# Substitutions in a nanobody against a Streptomyces ACB domain-containing protein

Target sequence: MSVGLDNPEFAQAAENIKRLTDTPDTDTRLKLYAYFQQAIIGDASTHAPAGTLDFAAKAKWHAWNEVRGMDQSEATLKYIELAKAVLQR

Starting nanobody: QVQLQESGGGLVQAGGSLRLSCAASGSISSINYMDWDRQAPGKQRELVATINKDGRTFYADSVKGRFTISRDNAKNTVYLQMNSLKPEDTAVYYCNALKLLEYIDAEMYWGQGTQVTVSS

The predicted pose of the binder on its target:
């Protein structure tokens, strides 16, 4: 199975999420981000953003780090599943 | 607003142990992530350990197996147990907290730091 952007369903879900005008809550947005990053890149860097005032960067790293160890194919499917749930709201 | 106060730093010989405390002025039960960072002179601040509101932890490779982060929501306190200390652990240790808010917003709180010095 293709992973990340090589998966057509994943790529389409990402485009649909990008175009949303009715954005989901913070927790859901961070989970979408985390699964997306895990599917595309894999594990978050072990060098977390420390001492930064960029709250968003810290929140994003933490969310991504919570899915550490999830393989890219699983993250691809998790992203698609969550994106579908958000799009059907 | 939550204020954080670190304590427990000091001078210790290599191989020794210290326990750092981070006392919060308010409830920490809703804080999503509590972090210990450290900064040695002339170096970038680095994450040492983090604990989420469910108790799940993550450690920097340099301290894994030697340091343990924990949180006590009843006492509004986060701890860092530091064992098998090495001179390279010498740094100012900072406690900080990240609280996620509605609609892609967050608040971050941090303390003033506590000095840990490990002598050979």
């Amino acid at each position: 199975m293709s992973v990340g952007l090589d998966n057509p369903e994943f790529a389409q879900a990402a485009e649909n999420i990008k175009r949303l005008t009715d954005t989901p809550d913070t927790d859901t947005r961070l989970k979408l981000y985390a699964y997306f990053q895990q599917a595309i890149i894999g594990d978050a860097s072990t060098h977390a953003p420390a001492g930064t005032l960029d709250f968003a960067a810290k929140a994003k790293w933490h969310a991504w780090n919570e899915v550490r160890g999830m393989d890219q194919s699983e993250a691809t499917l998790k992203y698609i599943e969550l994106a579908k749930a958000v799009l059907q709201r | 607003q939550v204020q954080l106060q670190e304590s427990g730093g000091g001078l210790v010989q290599a191989g020794g142990s210290l326990r750092l405390s981070c006392a919060a002025s308010g409830s920490i039960s809703s804080i999503n992530y509590m972090d210990w960072d450290r900064q040695a002179p002339g170096k970038q601040r680095e994450l040492v350990a983090t604990i989420n509101k469910d108790g799940r932890t993550f450690y920097a490779d340099s301290v894994k197996g030697r340091f343990t982060i924990s949180r006590d929501n009843a006492k509004n306190t986060v701890y860092l147990q530091m064992n098998s200390l090495k001179p390279e652990d010498t740094a100012v240790y900072y406690c900080n907290a990240l609280k996620l808010l509605e609609y892609i917003d967050a608040e971050m709180y941090w303390g003033q730091g506590t000095q840990v010095t490990v002598s050979s």

The site is a mostly helical surface of the Streptomyces protein. The nanobody's CDR1 and CDR2 meet target Lys58, Trp61, His62 and Glu66, while CDR3 reaches target Thr26, Arg29, Leu30 and Phe55. All structures and binding outcomes here come from computation, not measurement.

Numbering runs sequentially along each chain, without an antibody scheme, and residues are the nanobody's unless marked as the target's. Each variant is compared with the parent, the best design so far.

## Gln33 and Gln101

What happens to affinity with glutamine in place of both Tyr33 and Leu101? Predicted affinity falls sharply. Tyr33 in CDR1 lies against target His62 and Glu66, hydrogen-bonding to the latter, while Leu101 in CDR3 bonds through its backbone to target Thr26. The variant finds no reliable pose, and either substitution could be responsible.

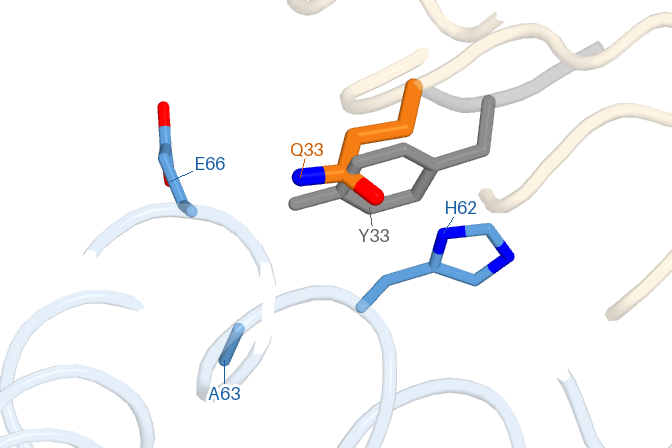
Glutamine in place of Tyr33 near target His62 and Glu66, with the old side chain gray, the new orange and target residues blue. These views use one predicted model apiece and draw its polar contacts as dashes; the description keeps to bonds found in a majority of the models.

## Met58

Gain, loss or no change from methionine in place of Phe58? A large predicted loss, with no dependable pose. The parent's CDR2 ring rests on target Thr46, Trp61, Asn65 and Arg68, and a flexible chain probably cannot replace that flat surface.

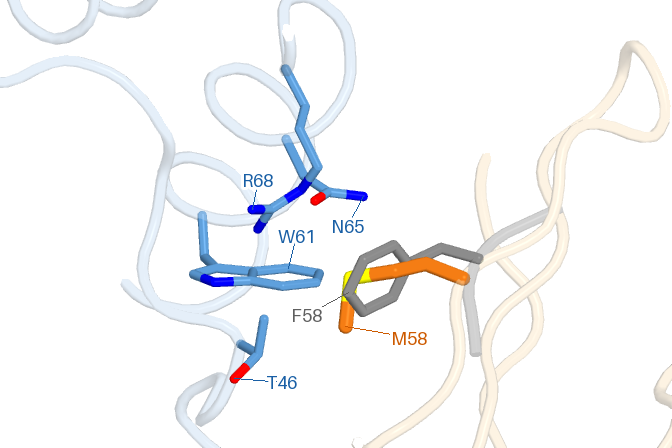
Methionine in place of Phe58, with target Trp61, Asn65 and Arg68.

## Gln35

Does glutamine in place of Asp35 make a better binder? No, a far poorer one is predicted, and its placement is uncertain. Asp35 in CDR1 forms a salt bridge with target Lys58 and a hydrogen bond with target His62. Glutamine is longer and neutral, so charge, fit or both may matter.

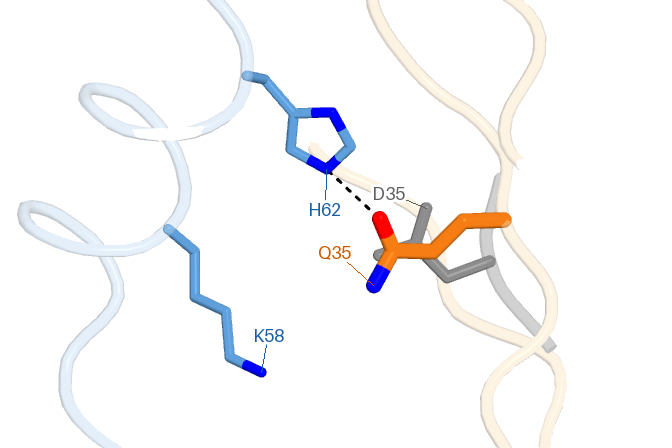
Glutamine in place of Asp35, with target Lys58 and His62.

## Asp104

How does affinity respond to aspartate in place of Ile104? Computed affinity rises sharply. This CDR3 position keeps its backbone hydrogen bond to target Thr26 and trades packing against target Arg29 for a salt bridge. Ala106 also gains target Phe55, though Leu100 and Tyr103 lose contacts. Charge pairing plausibly drives the gain, and this variant becomes the parent.

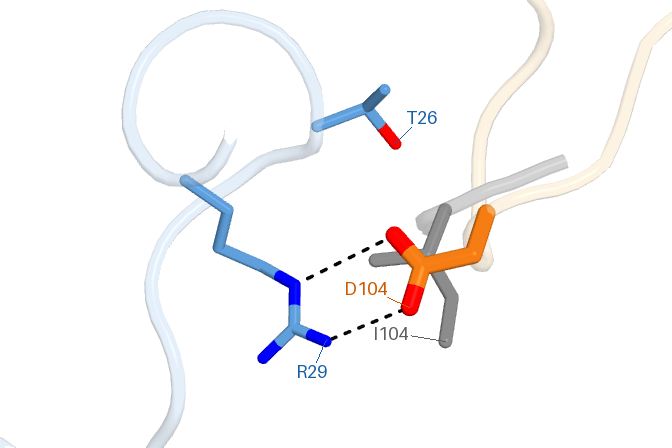
Aspartate in place of Ile104, with target Thr26 and Arg29.

## Arg50 and Asn103

Gain or loss from arginine in place of Thr50 and asparagine in place of Tyr103? A large modelled loss. Arg50 in CDR2 keeps target His62 and adds a salt bridge to target Glu66, while position 103 remains marginal. However, the pose shifts and Phe58 loses target Thr46 and Arg68, which may outweigh the new bridge.

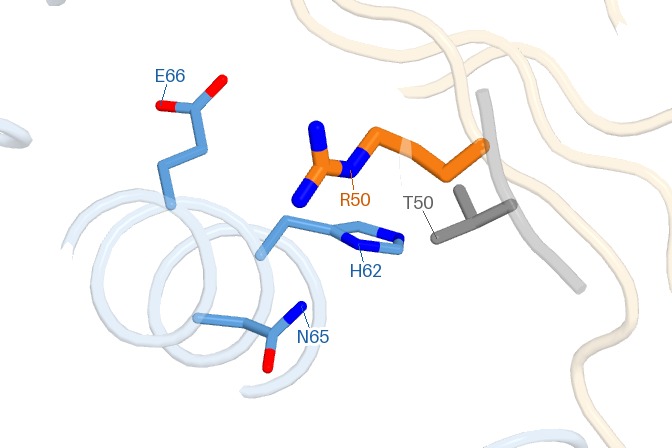
Arginine in place of Thr50, with target His62 and Glu66.

## Ile100 and Phe103

Is the binder better with isoleucine in place of Leu100 and phenylalanine in place of Tyr103? Yes, it is predicted to be better. Both old CDR3 residues only graze the target. Ile100 now sits against target Leu30 and Ala59, and Phe103 against target Arg29, Leu30, Tyr33 and Lys60, while Asp104 pairs with target Lys60. Fuller nonpolar packing probably helps, and both substitutions carry forward.

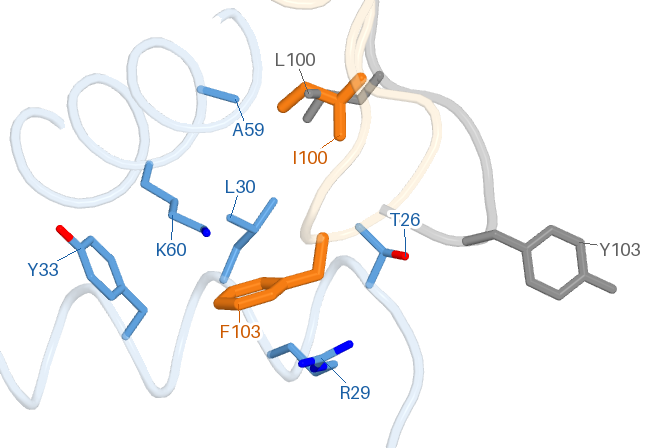
Isoleucine in place of Leu100 and phenylalanine in place of Tyr103 near target Leu30, Tyr33 and Lys60, with the old binder overlaid on the new pose.

## Glu33 and Leu50

What happens to affinity with glutamate in place of Tyr33 and leucine in place of Thr50? Predicted affinity plunges, and no trustworthy pose emerges. Both old residues touch target His62. Glutamate might repel target Glu66, or leucine might crowd the histidine.

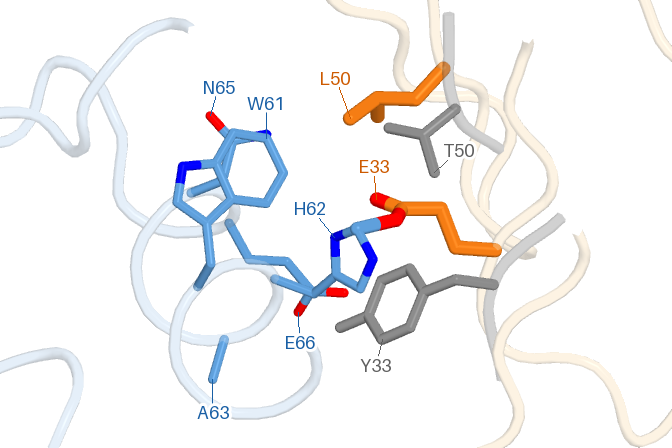
Glutamate in place of Tyr33 and leucine in place of Thr50, with target His62 and Glu66.

## Asn33 and Trp106

Gain or loss from asparagine in place of Tyr33 and tryptophan in place of Ala106? A large computed loss. Asn33 hydrogen-bonds to target His62 but gives up target Glu66. Trp106 in CDR3 extends from target Phe55 to Thr26 and Ala56, yet Ile100 and Phe103 each lose a contact, suggesting that its bulk disturbs the loop.

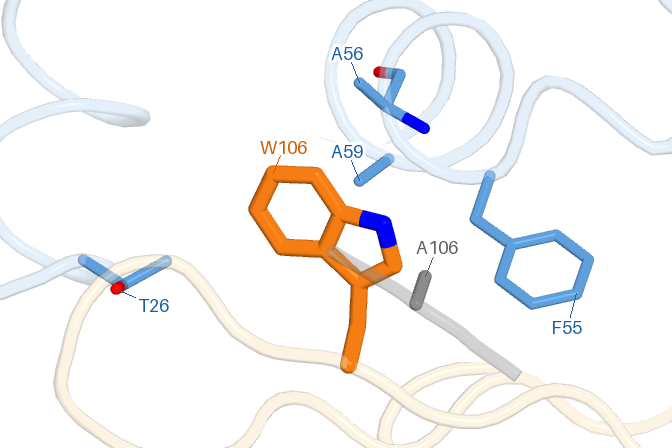
Tryptophan in place of Ala106, with target Thr26, Phe55 and Ala56.

## Asp33

Does aspartate in place of Tyr33 improve the binder? No, predicted binding is far weaker. Contact with target His62 survives, but the packing and hydrogen bond with target Glu66 give way to two neighboring negative charges. Both ring loss and repulsion probably contribute.

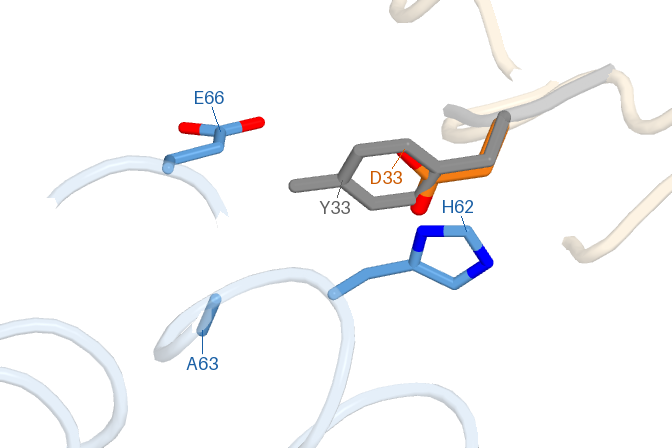
Aspartate in place of Tyr33, with target His62 and Glu66.

## Phe98 and Thr104

Where does affinity go with phenylalanine in place of Leu98 and threonine in place of Asp104? Modelled affinity drops steeply. Phe98 in CDR3 keeps target Lys58 and Ala59 and adds Phe55, which Trp110 loses. Thr104 touches target Ala56 but forfeits the salt bridge to target Lys60, a plausible cost that this pair cannot isolate.

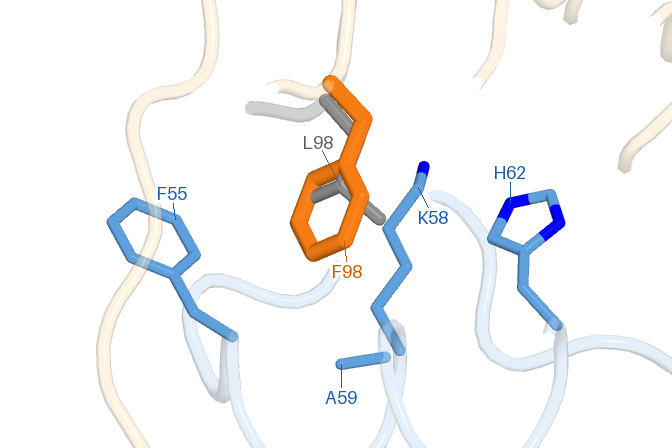
Phenylalanine in place of Leu98, with target Phe55, Lys58 and Ala59.

## Tyr52 and Leu96

Gain or loss from tyrosine in place of Asn52 and leucine in place of Asn96? A large predicted loss. CDR2's position 52 exchanges its hydrogen bond to target Glu66 for packing there and bonds to target His62 and Asn65. Position 96 loses its faint contact with target Lys58. Asp54 now approaches target Glu66, and that repulsion may contribute.

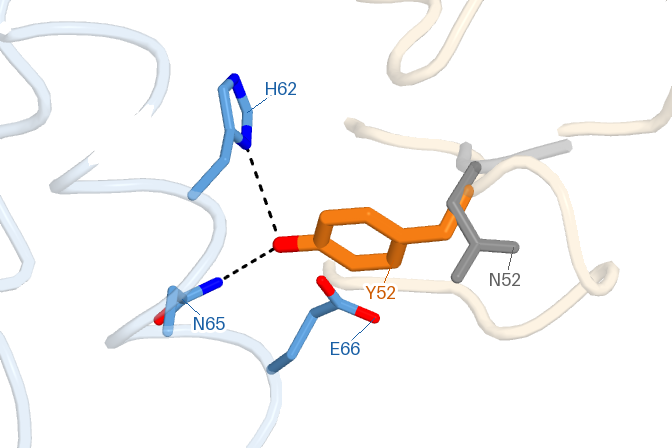
Tyrosine in place of Asn52, with target His62, Asn65 and Glu66.

## Lys56 and Trp106

Is the binder better with lysine in place of Arg56 and tryptophan in place of Ala106? No, it is predicted to be much poorer. In CDR2, a salt bridge to target Glu66 becomes a hydrogen bond to its backbone. Trp106 spreads beyond target Phe55 to Leu30 and Ala59, while Phe103 loses target Arg29, Leu30 and Tyr33. The two residues may compete for one surface.

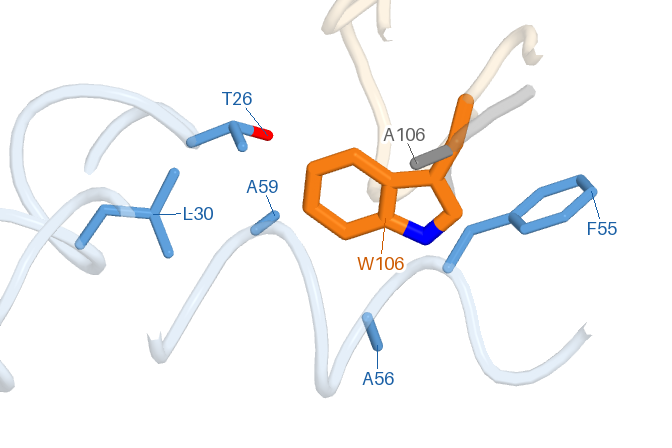
Tryptophan in place of Ala106, with target Leu30, Phe55 and Ala59.

## Asn33 and Phe105

What happens to affinity with asparagine in place of Tyr33 and phenylalanine in place of Asp105? Computed affinity falls. Asn33 again holds target His62 without Glu66, while CDR3's position 105 only brushes target Ala56 either way. The missing tyrosine is the likelier cause.

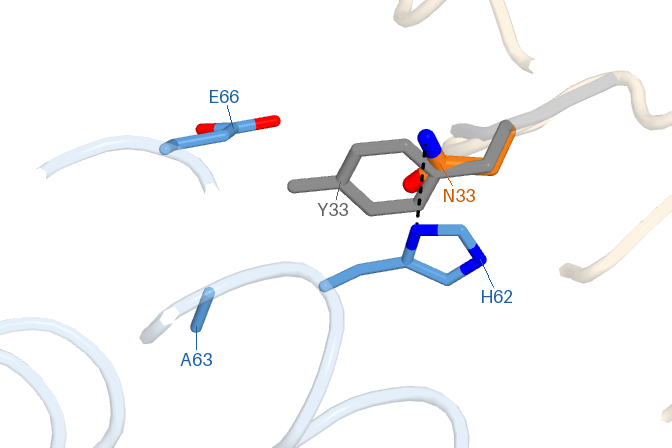
Asparagine in place of Tyr33, with target His62 and Glu66.

## Tyr98 and Glu103

Gain or loss from tyrosine in place of Leu98 and glutamate in place of Phe103? A large modelled loss, without a convincing pose. Glutamate probably suits the patch around target Leu30 and Tyr33 poorly, despite nearby positive charges, and tyrosine may be too bulky against target Lys58 and Ala59.

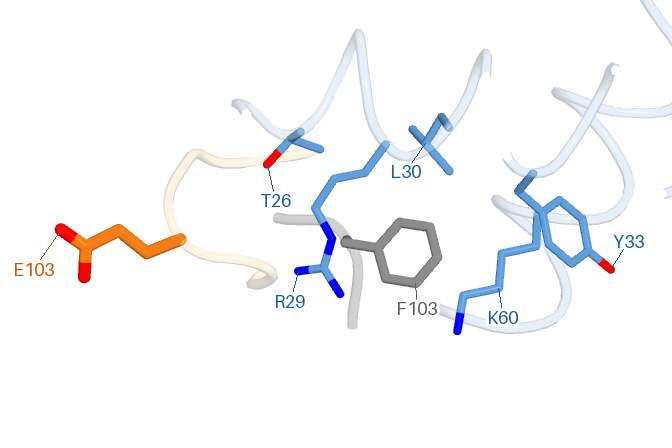
Glutamate in place of Phe103 near target Leu30 and Tyr33, with the variant overlaid on the parent's pose.

## Trp33 and Leu100

Do tryptophan in place of Tyr33 and leucine in place of Ile100 make a better binder? No, a poorer one is predicted. Trp33 preserves tyrosine's contacts. Leu100 keeps target Leu30 but trades Ala59 for Thr26, and Phe103 loses much of its packing. This hints that isoleucine helps position CDR3.

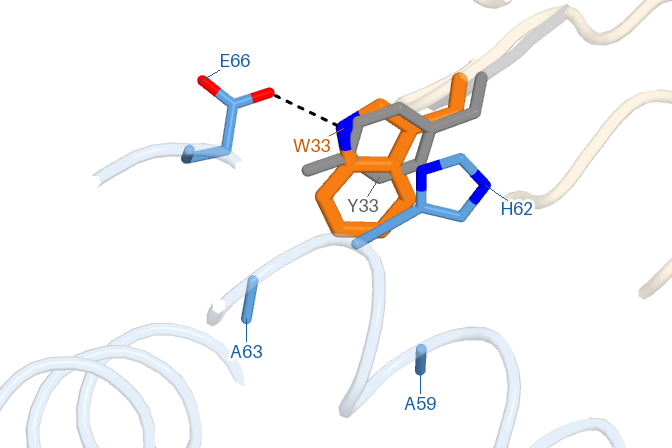
Tryptophan in place of Tyr33, with target His62 and Glu66.

## Tyr58 and Glu108

How does affinity respond to tyrosine in place of Phe58 and glutamate in place of Met108? Predicted affinity rises. Tyr58 retains the ring's contacts with target Trp61, Asn65 and Arg68. Glu108 in CDR3 stays against target Phe55 and turns packing with target Lys58 into a salt bridge. That bridge is the likelier benefit, though neither substitution is tested alone. Both are kept.

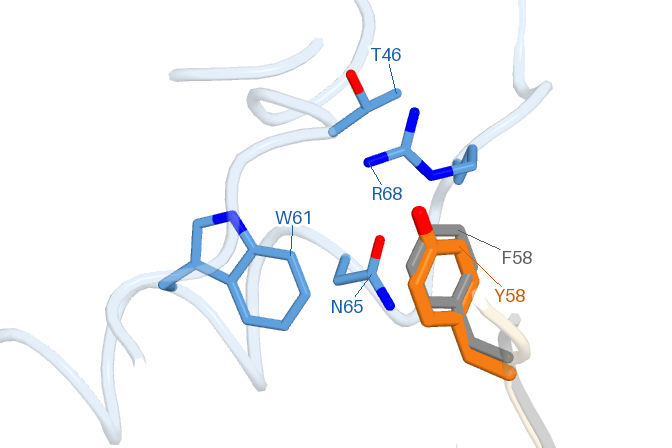
Tyrosine in place of Phe58, with target Trp61, Asn65 and Arg68.

## What this target wants

The best design carries Tyr58, Ile100, Phe103, Asp104 and Glu108. It is predicted to bind far better than the start, with a confidently modelled interface.

Its sequence: QVQLQESGGGLVQAGGSLRLSCAASGSISSINYMDWDRQAPGKQRELVATINKDGRTYYADSVKGRFTISRDNAKNTVYLQMNSLKPEDTAVYYCNALKILEFDDAEEYWGQGTQVTVSS

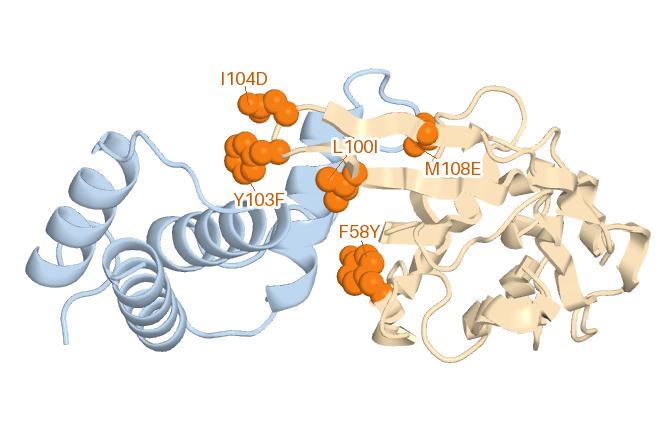
The final complex, with the target pale blue, the nanobody pale orange and side chains that differ from the start as orange spheres.

The predictions favor acidic side chains facing the target's positive charges: Asp35 and Glu108 at target Lys58, and Asp104 at target Lys60 or Arg29. They also favor aromatic rings at position 33, against target His62 and Glu66, and at position 58, against target Trp61. Leu98, Ile100 and Phe103 supply nonpolar packing around target Leu30 and Ala59, while small Thr50, Asn52 and Ala106 complete the fit.

The predictions disfavor negative charge near target Glu66 and the removal of those rings. Variants with more bulk at 50, 52, 98 or 106 also fare poorly, though always alongside a second substitution. Extra contacts at one position seem to offer little when established ones are lost elsewhere.